# A nanobody against a Myb/SANT-like domain

The binder covered a largely helical surface, where tryptophans and a tyrosine lay among lysines, next to the target's N-terminal helix. The target was a Myb/SANT-like DNA-binding domain-containing protein from Phytophthora fragariae, and the binder a 121-residue nanobody.

Target: MDQVMVHDLMSLHYEAHAARFSKAKNNAALKEAWLLLSTELSTNQGMSISSEQCKNKLKWLKRKWAEYNADIRATGGG

Starting nanobody: QVQLVETGGGSVQAGDSLTLSCAASERISSFDILGWYRQVPGKEREPVAALITALGLTNYADSVEGRFTISRDNAKNTMYLRMSSLKPEDTAVYYCAALQQDLSGGTYDYWGQGTQVTVSS

Computed backbone of the complex, before any changes:
Amino acid sequence: MDQVMVHDLMSLHYEAHAARFSKAKNNAALKEAWLLLSTELSTNQGMSISSEQCKNKLKWLKRKWAEYNADIRATGGG
Amino acid sequence: QVQLVETGGGSVQAGDSLTLSCAASERISSFDILGWYRQVPGKEREPVAALITALGLTNYADSVEGRFTISRDNAKNTMYLRMSSLKPEDTAVYYCAALQQDLSGGTYDYWGQGTQVTVSS
Repeated sequence: MDQVMVHDLMSLHYEAHAARFSKAKNNAALKEAWLLLSTELSTNQGMSISSEQCKNKLKWLKRKWAEYNADIRATGGG
Repeated sequence: QVQLVETGGGSVQAGDSLTLSCAASERISSFDILGWYRQVPGKEREPVAALITALGLTNYADSVEGRFTISRDNAKNTMYLRMSSLKPEDTAVYYCAALQQDLSGGTYDYWGQGTQVTVSS
């Protein structure tokens, strides 16, 4: 996944679709949110990108970020 | 094979500033994370600073926050660590790193050879 794609993934998750993710109250709503995100990302990038690939990339990035802080929200919300 | 080469290490006095450079053999904009780590002999390598390339977001170890700044220059294919208000406790070998996850979920960690920073009281 190139960095233009990663930038779009993060913009979609944290900005364009943010309300959909923050308002998801159950696993089905979360699954739909990821599907909608991956569909739009695939359209934007002109290639098929699954919801699982989107989830895995973002999970990995969050984990690497957290290595510098055991709890980012507890240490000031970085 | 990605090659990273650190330069800019040396001996300085407490309170001084020093900037480390890390030149990459591939475009640094292609990696997910650019980072700096350090290691004192006999201890484990510890994270110092990280940059998420897609958004330019930075994070720091608590011990260096407010004193160190990670940055990059994509045109020069180089990342930097600007270190200010150096303390003897910052004495270590500093390593730059480039991290990536591919579409299949495989992860790749590339490391420089390290550069010594020595801070005298």

Structures and binding outcomes alike were computed, with no experimental measurement behind them. Numbering runs sequentially along each chain, not by an antibody scheme. Every substitution was made in the nanobody and judged against the working design, the best one so far.

## 1. Ile33→Tyr

Ile33, in CDR1, packed against the target's Trp60, Leu61 and Lys64. The mutant was predicted to bind worse. Tyrosine hydrogen-bonded to the backbone of target Leu61 and Trp65, but binder Tyr37, Leu55 and Leu57 lost contacts, suggesting that the ring crowded the interface.

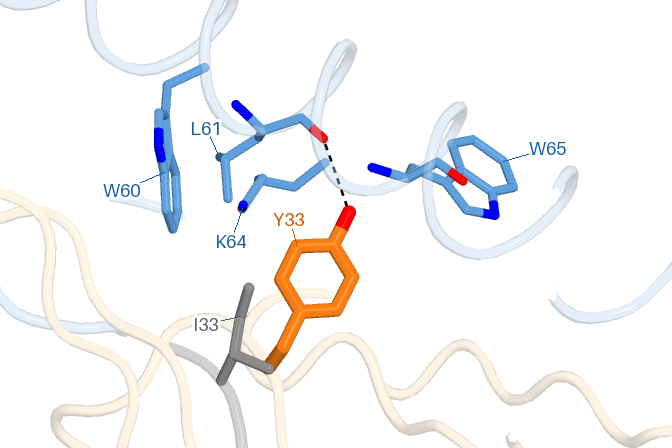
Ile33→Tyr beside Trp60, Leu61, Lys64 and Trp65, with the old side chain gray, the new one orange and target residues blue. These views use one predicted model apiece and draw its polar contacts as dashes; a bond that most other predictions lack is treated as absent in the text.

## 2. Gln101→Leu

In CDR3, Gln101 lay against the target's Lys57 and Trp60, its backbone hydrogen-bonding to Lys57. The modelled complex was likely looser than the working design's. Leucine kept these contacts, although binder Asn59 lost a hydrogen bond to target Trp65. Nothing local explained the decline.

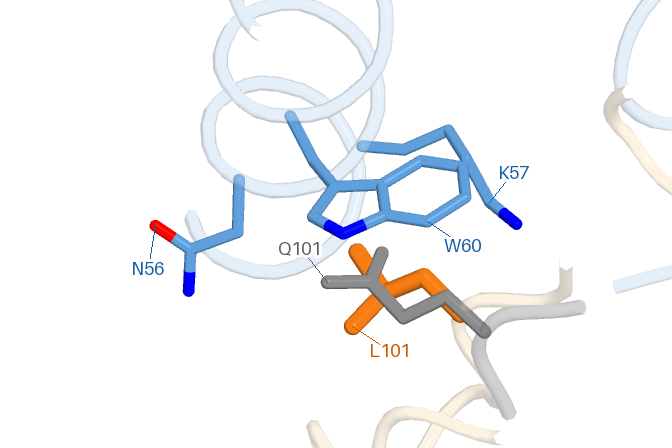
Gln101→Leu with target Asn56, Lys57 and Trp60.

## 3. Asp32→Pro and Leu99→Ile

Asp32 in CDR1 made a salt bridge with target Lys57, hydrogen-bonded to Gln3 and touched Trp60; Leu99 in CDR3 rested on Trp60 and Lys64. I'd call this pair a heavy loser for predicted binding. No reliable binding arrangement emerged. Proline removes the charge and constrains the backbone, but either substitution could have contributed.

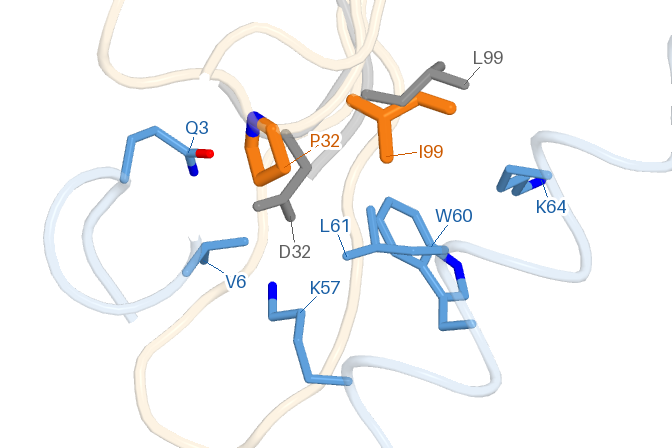
Asp32→Pro and Leu99→Ile laid onto the earlier pose, near target Lys57, Trp60 and Lys64.

## 4. Phe31→Ile and Ile52→Leu

Phe31 in CDR1 only grazed the target's Gln3, while Ile52 in CDR2 leaned on Trp65. Predicted affinity increased, and this mutant became the working design. Ile31 remained peripheral, but Leu52 reached both Leu61 and Trp65. The binder shifted, and Gln3 traded its hydrogen bonds with binder Asp32 and Thr53 for the backbone of Ile28 and Ser29. Fuller hydrophobic packing may have helped, though neither substitution was tested alone.

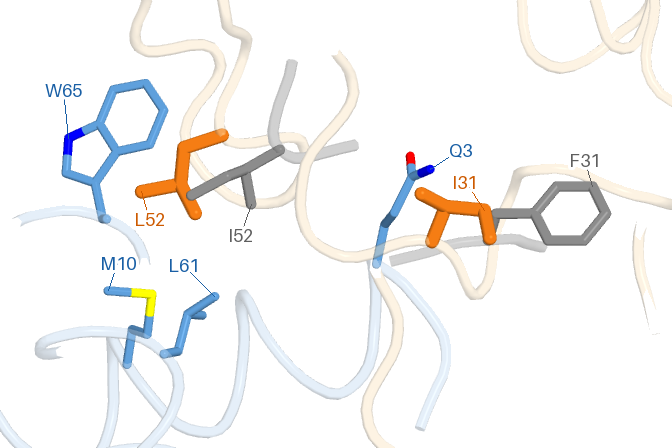
Phe31→Ile and Ile52→Leu with target Gln3, Leu61 and Trp65.

## 5. Gln101→Glu and Leu103→Val

Gln101 still contacted target Lys57 and Trp60; nearby Leu103 touched Met1 and made a backbone hydrogen bond to Gln53. The mutant was expected to bind more weakly. Glu101 formed a salt bridge with Lys57, but Val103 had no stable partner. Losing that CDR3 foothold may have outweighed the new charge pair.

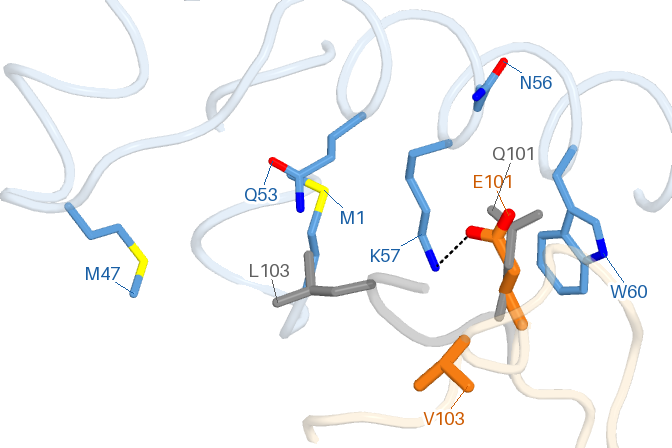
Gln101→Glu and Leu103→Val near target Met1, Gln53, Lys57 and Trp60.

## 6. Leu99→Asp

Leu99 now lay against the target's Trp60, Lys64 and Tyr68. The computed complex was likely tighter, and the substitution joined Ile31 and Leu52 in the working design. Aspartate gave up Tyr68 but kept the other contacts and formed a salt bridge with Lys64. Pairing with that positive charge was the probable source of the gain.

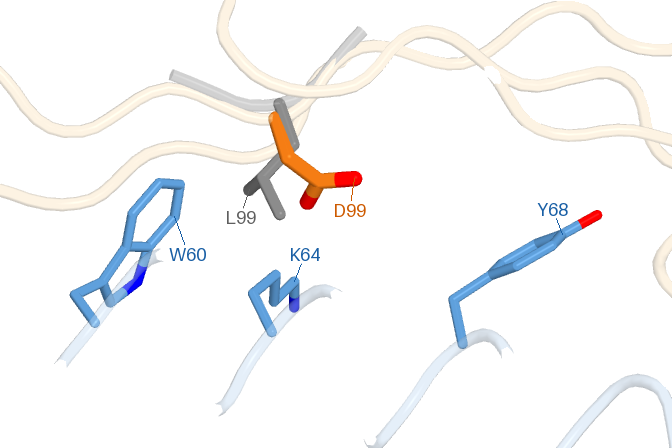
Leu99→Asp with target Trp60, Lys64 and Tyr68.

## 7. Gln101→Phe

Gln101 sat against target Lys57 and Trp60. I'd call this substitution neutral for predicted binding, and it was not kept. Phenylalanine preserved those contacts and the backbone hydrogen bond, and also reached Asn56. The glutamine amide was apparently dispensable, which left leucine's poorer showing unexplained.

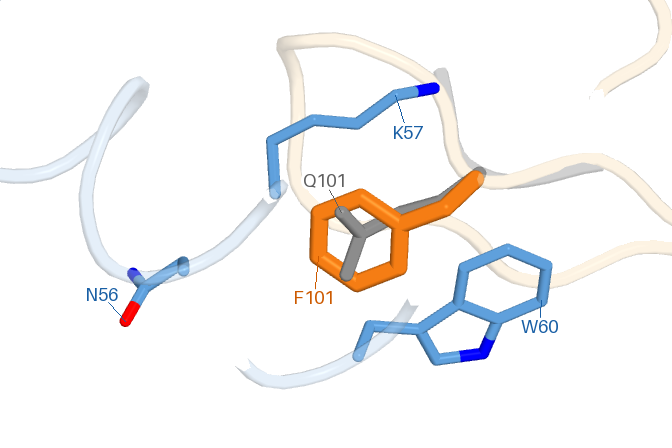
Gln101→Phe with target Asn56, Lys57 and Trp60.

## 8. Ser29→Gln

Ser29 in CDR1 shared a backbone-to-backbone hydrogen bond with the target's Gln3. Predicted affinity was maintained, and the working design kept serine. Glutamine made the same bond, as one might expect when the side chain takes no part.

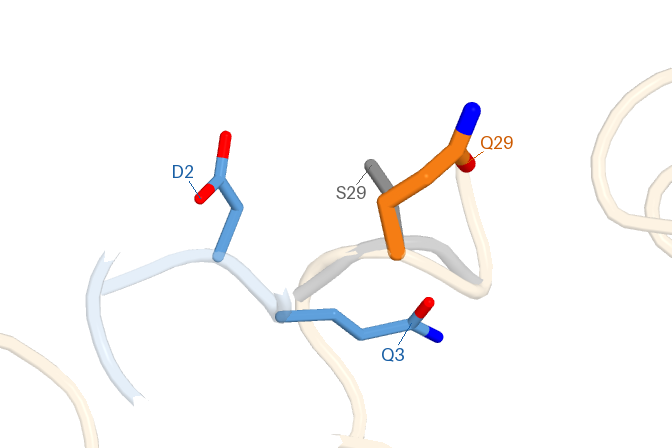
Ser29→Gln with target Asp2 and Gln3.

## 9. Thr53→Asn

Thr53 in CDR2 rested against target Gln3. The mutant was predicted to bind about as well, and was set aside. Asparagine, also small and polar, kept the contact. Binder Ile28 lost its hydrogen bond to Gln3 at no evident cost.

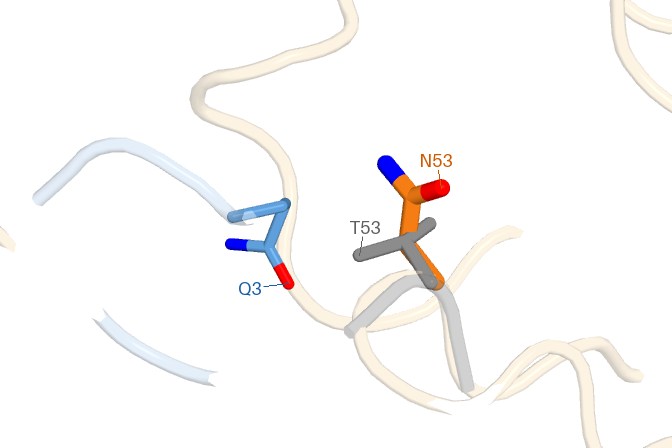
Thr53→Asn with target Gln3.

## 10. Ile33→Asn

Ile33 was now nestled among the target's Leu61, Lys64 and Trp65. The modelled complex was likely looser. Asparagine touched only Tyr68, while binder Leu52 lost Leu61 and Asp99 lost its packing on Lys64. Together with the tyrosine result, this suggested a site suited to a compact hydrophobic side chain.

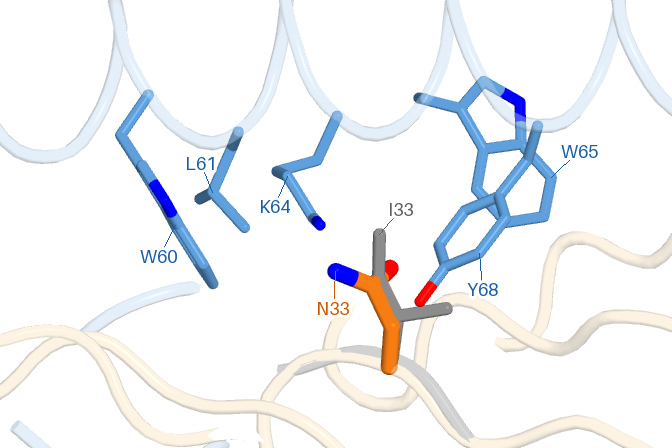
Ile33→Asn with target Leu61, Lys64, Trp65 and Tyr68.

## 11. Leu57→Lys

The binder's Leu57, in CDR2, scarcely reached target Trp65. I'd call the substitution a draw for predicted binding, and leucine stayed. The long lysine side chain did settle against Trp65, but this marginal contact seemed to add little.

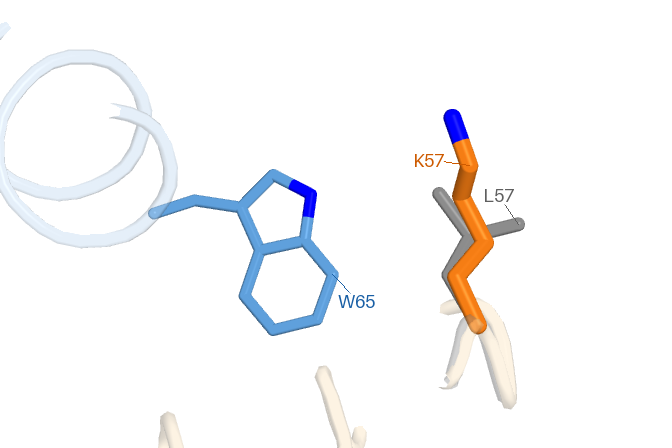
Leu57→Lys with target Trp65.

## 12. Thr53→Ala and Leu57→Asn

Thr53 touched the target's Gln3, and Leu57 brushed Trp65. Computed affinity held steady, leaving the working design unchanged. Alanine still met Gln3, and asparagine remained at the fringe of Trp65. Neither position appeared to depend on its original side chain.

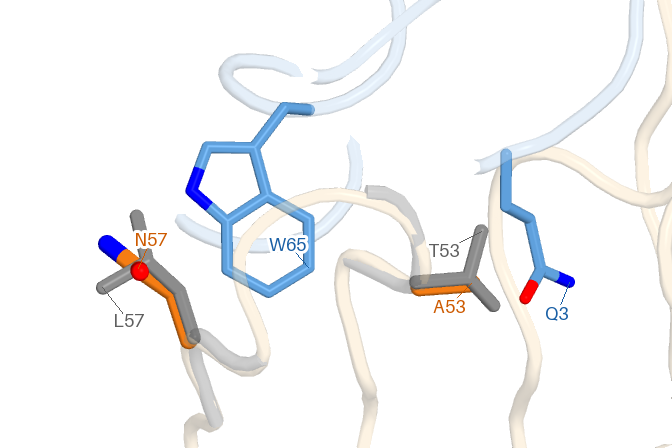
Thr53→Ala and Leu57→Asn with target Gln3 and Trp65.

## 13. Asp32→Tyr and Leu51→Gln

Asp32 paired with target Lys57 and packed against Trp60 and Leu61; Leu51 in CDR2 hardly met Trp65. The mutant was predicted to bind far worse. Tyr32 contacted Gln3, Val6, Trp60 and Lys64, while Gln51 stayed marginal. The binder moved, losing the Lys57 salt bridge and the CDR1 backbone bonds to Gln3. I suspect the replacement of the charge with a bulky ring, although Gln51 may also have disturbed CDR2.

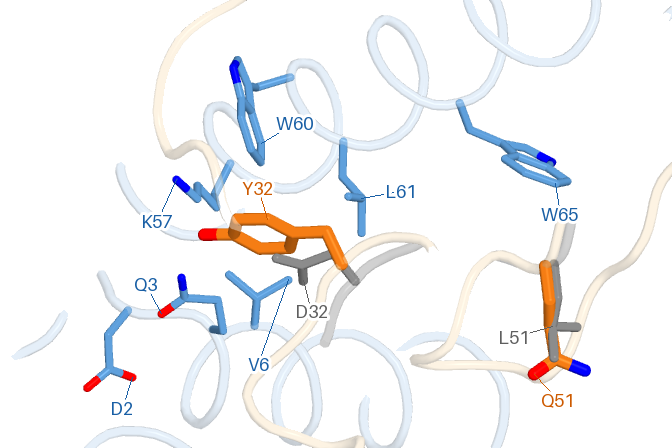
Asp32→Tyr and Leu51→Gln near target Gln3, Lys57, Trp60 and Trp65, with the old binder laid onto the new pose.

## 14. Ile28→Tyr and Leu52→Asn

The backbone of Ile28 in CDR1 hydrogen-bonded to target Gln3, and Leu52 spanned Leu61 and Trp65. The predicted complex was likely looser than the working design's. Tyr28 lost the hydrogen bond, Asn52 kept only Trp65, and binder Ala54 came away from Val6 and His7. A polar amide probably suited the hydrophobic patch poorly, but the two effects could not be separated.

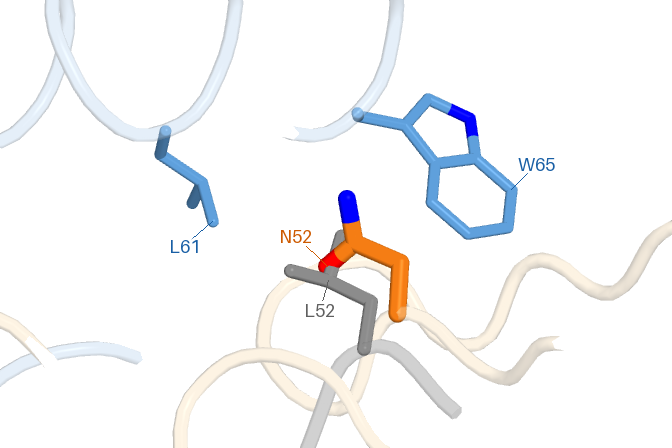
Leu52→Asn with target Leu61 and Trp65.

## 15. Leu55→Pro and Gln101→Lys

Leu55 in CDR2 touched the target's Met10, and Gln101 lay along Lys57 and Trp60. I'd call the pair neutral for predicted binding, and neither was retained. Proline kept Met10. Lys101, like phenylalanine, preserved the backbone bond and added Asn56, so even a positive charge seemed tolerable here.

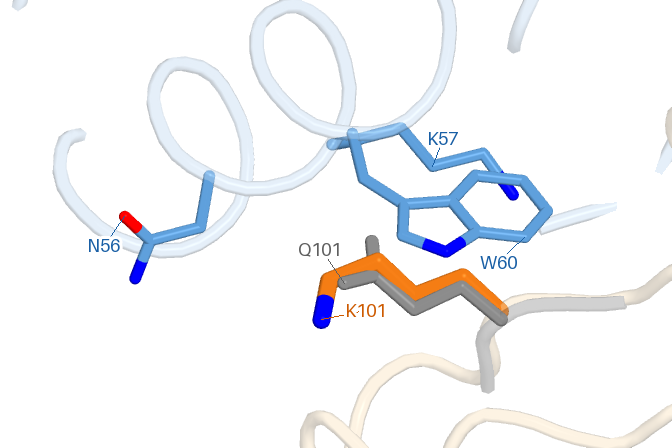
Gln101→Lys with target Asn56, Lys57 and Trp60.

## 16. Asp32→Pro and Thr58→Tyr

Asp32 held its salt bridge to target Lys57 beside Trp60 and Leu61, whereas Thr58 in CDR2 only skimmed Trp65. Predicted affinity fell sharply. The model found no dependable placement for the binder. Every mutant lacking Asp32 had fared very badly, which implicated that residue, although each also carried another substitution.

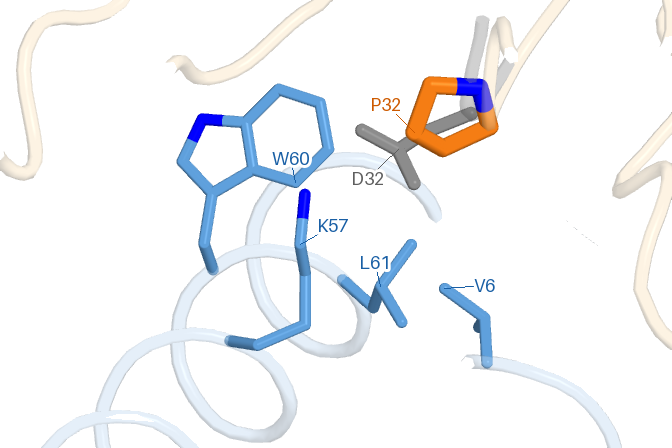
Asp32→Pro with target Val6, Lys57, Trp60 and Leu61.

## What the target wants from a binder

The best design was mutant 6, carrying Phe31→Ile, Ile52→Leu and Leu99→Asp. It was predicted to bind far better than the starting nanobody, with a confidently modelled interface.

Final nanobody: QVQLVETGGGSVQAGDSLTLSCAASERISSIDILGWYRQVPGKEREPVAALLTALGLTNYADSVEGRFTISRDNAKNTMYLRMSSLKPEDTAVYYCAADQQDLSGGTYDYWGQGTQVTVSS

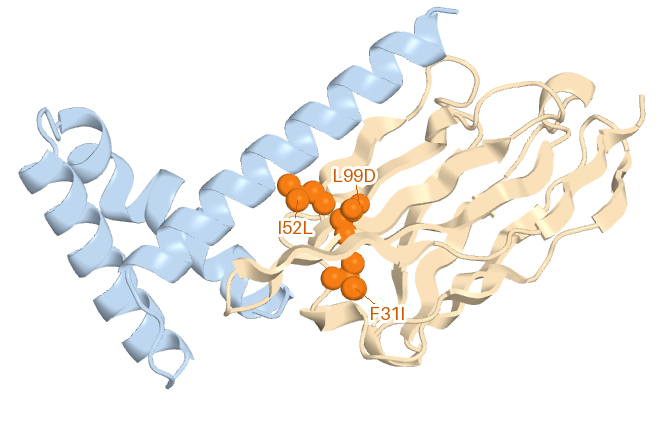
The final complex, with the target pale blue, the binder pale orange and side chains that differ from the start as orange spheres.

The predictions favored hydrophobic packing flanked by charge pairs. Binder Asp32 and Asp99 met target Lys57 and Lys64, with the clearest evidence for Asp99, which was introduced alone. Medium-sized aliphatic side chains, Ile33 and Leu52, covered target Leu61 and Trp65. The CDR1 backbone held Gln3, and Leu103 reached Met1 and Gln53. Framework residues Tyr37, Glu46 and Pro47 covered the stretch from Tyr68 to Thr75 but were never varied.

Binder positions 29, 53, 55 and 57 accepted the replacements tried without predicted gain, and position 101 tolerated phenylalanine or lysine. The predictions argued against replacing Asp32, putting tyrosine or asparagine at 33, or using leucine at 101. Less certainly, since they came in pairs, they also disfavored Tyr28 with Asn52, and Glu101 with Val103.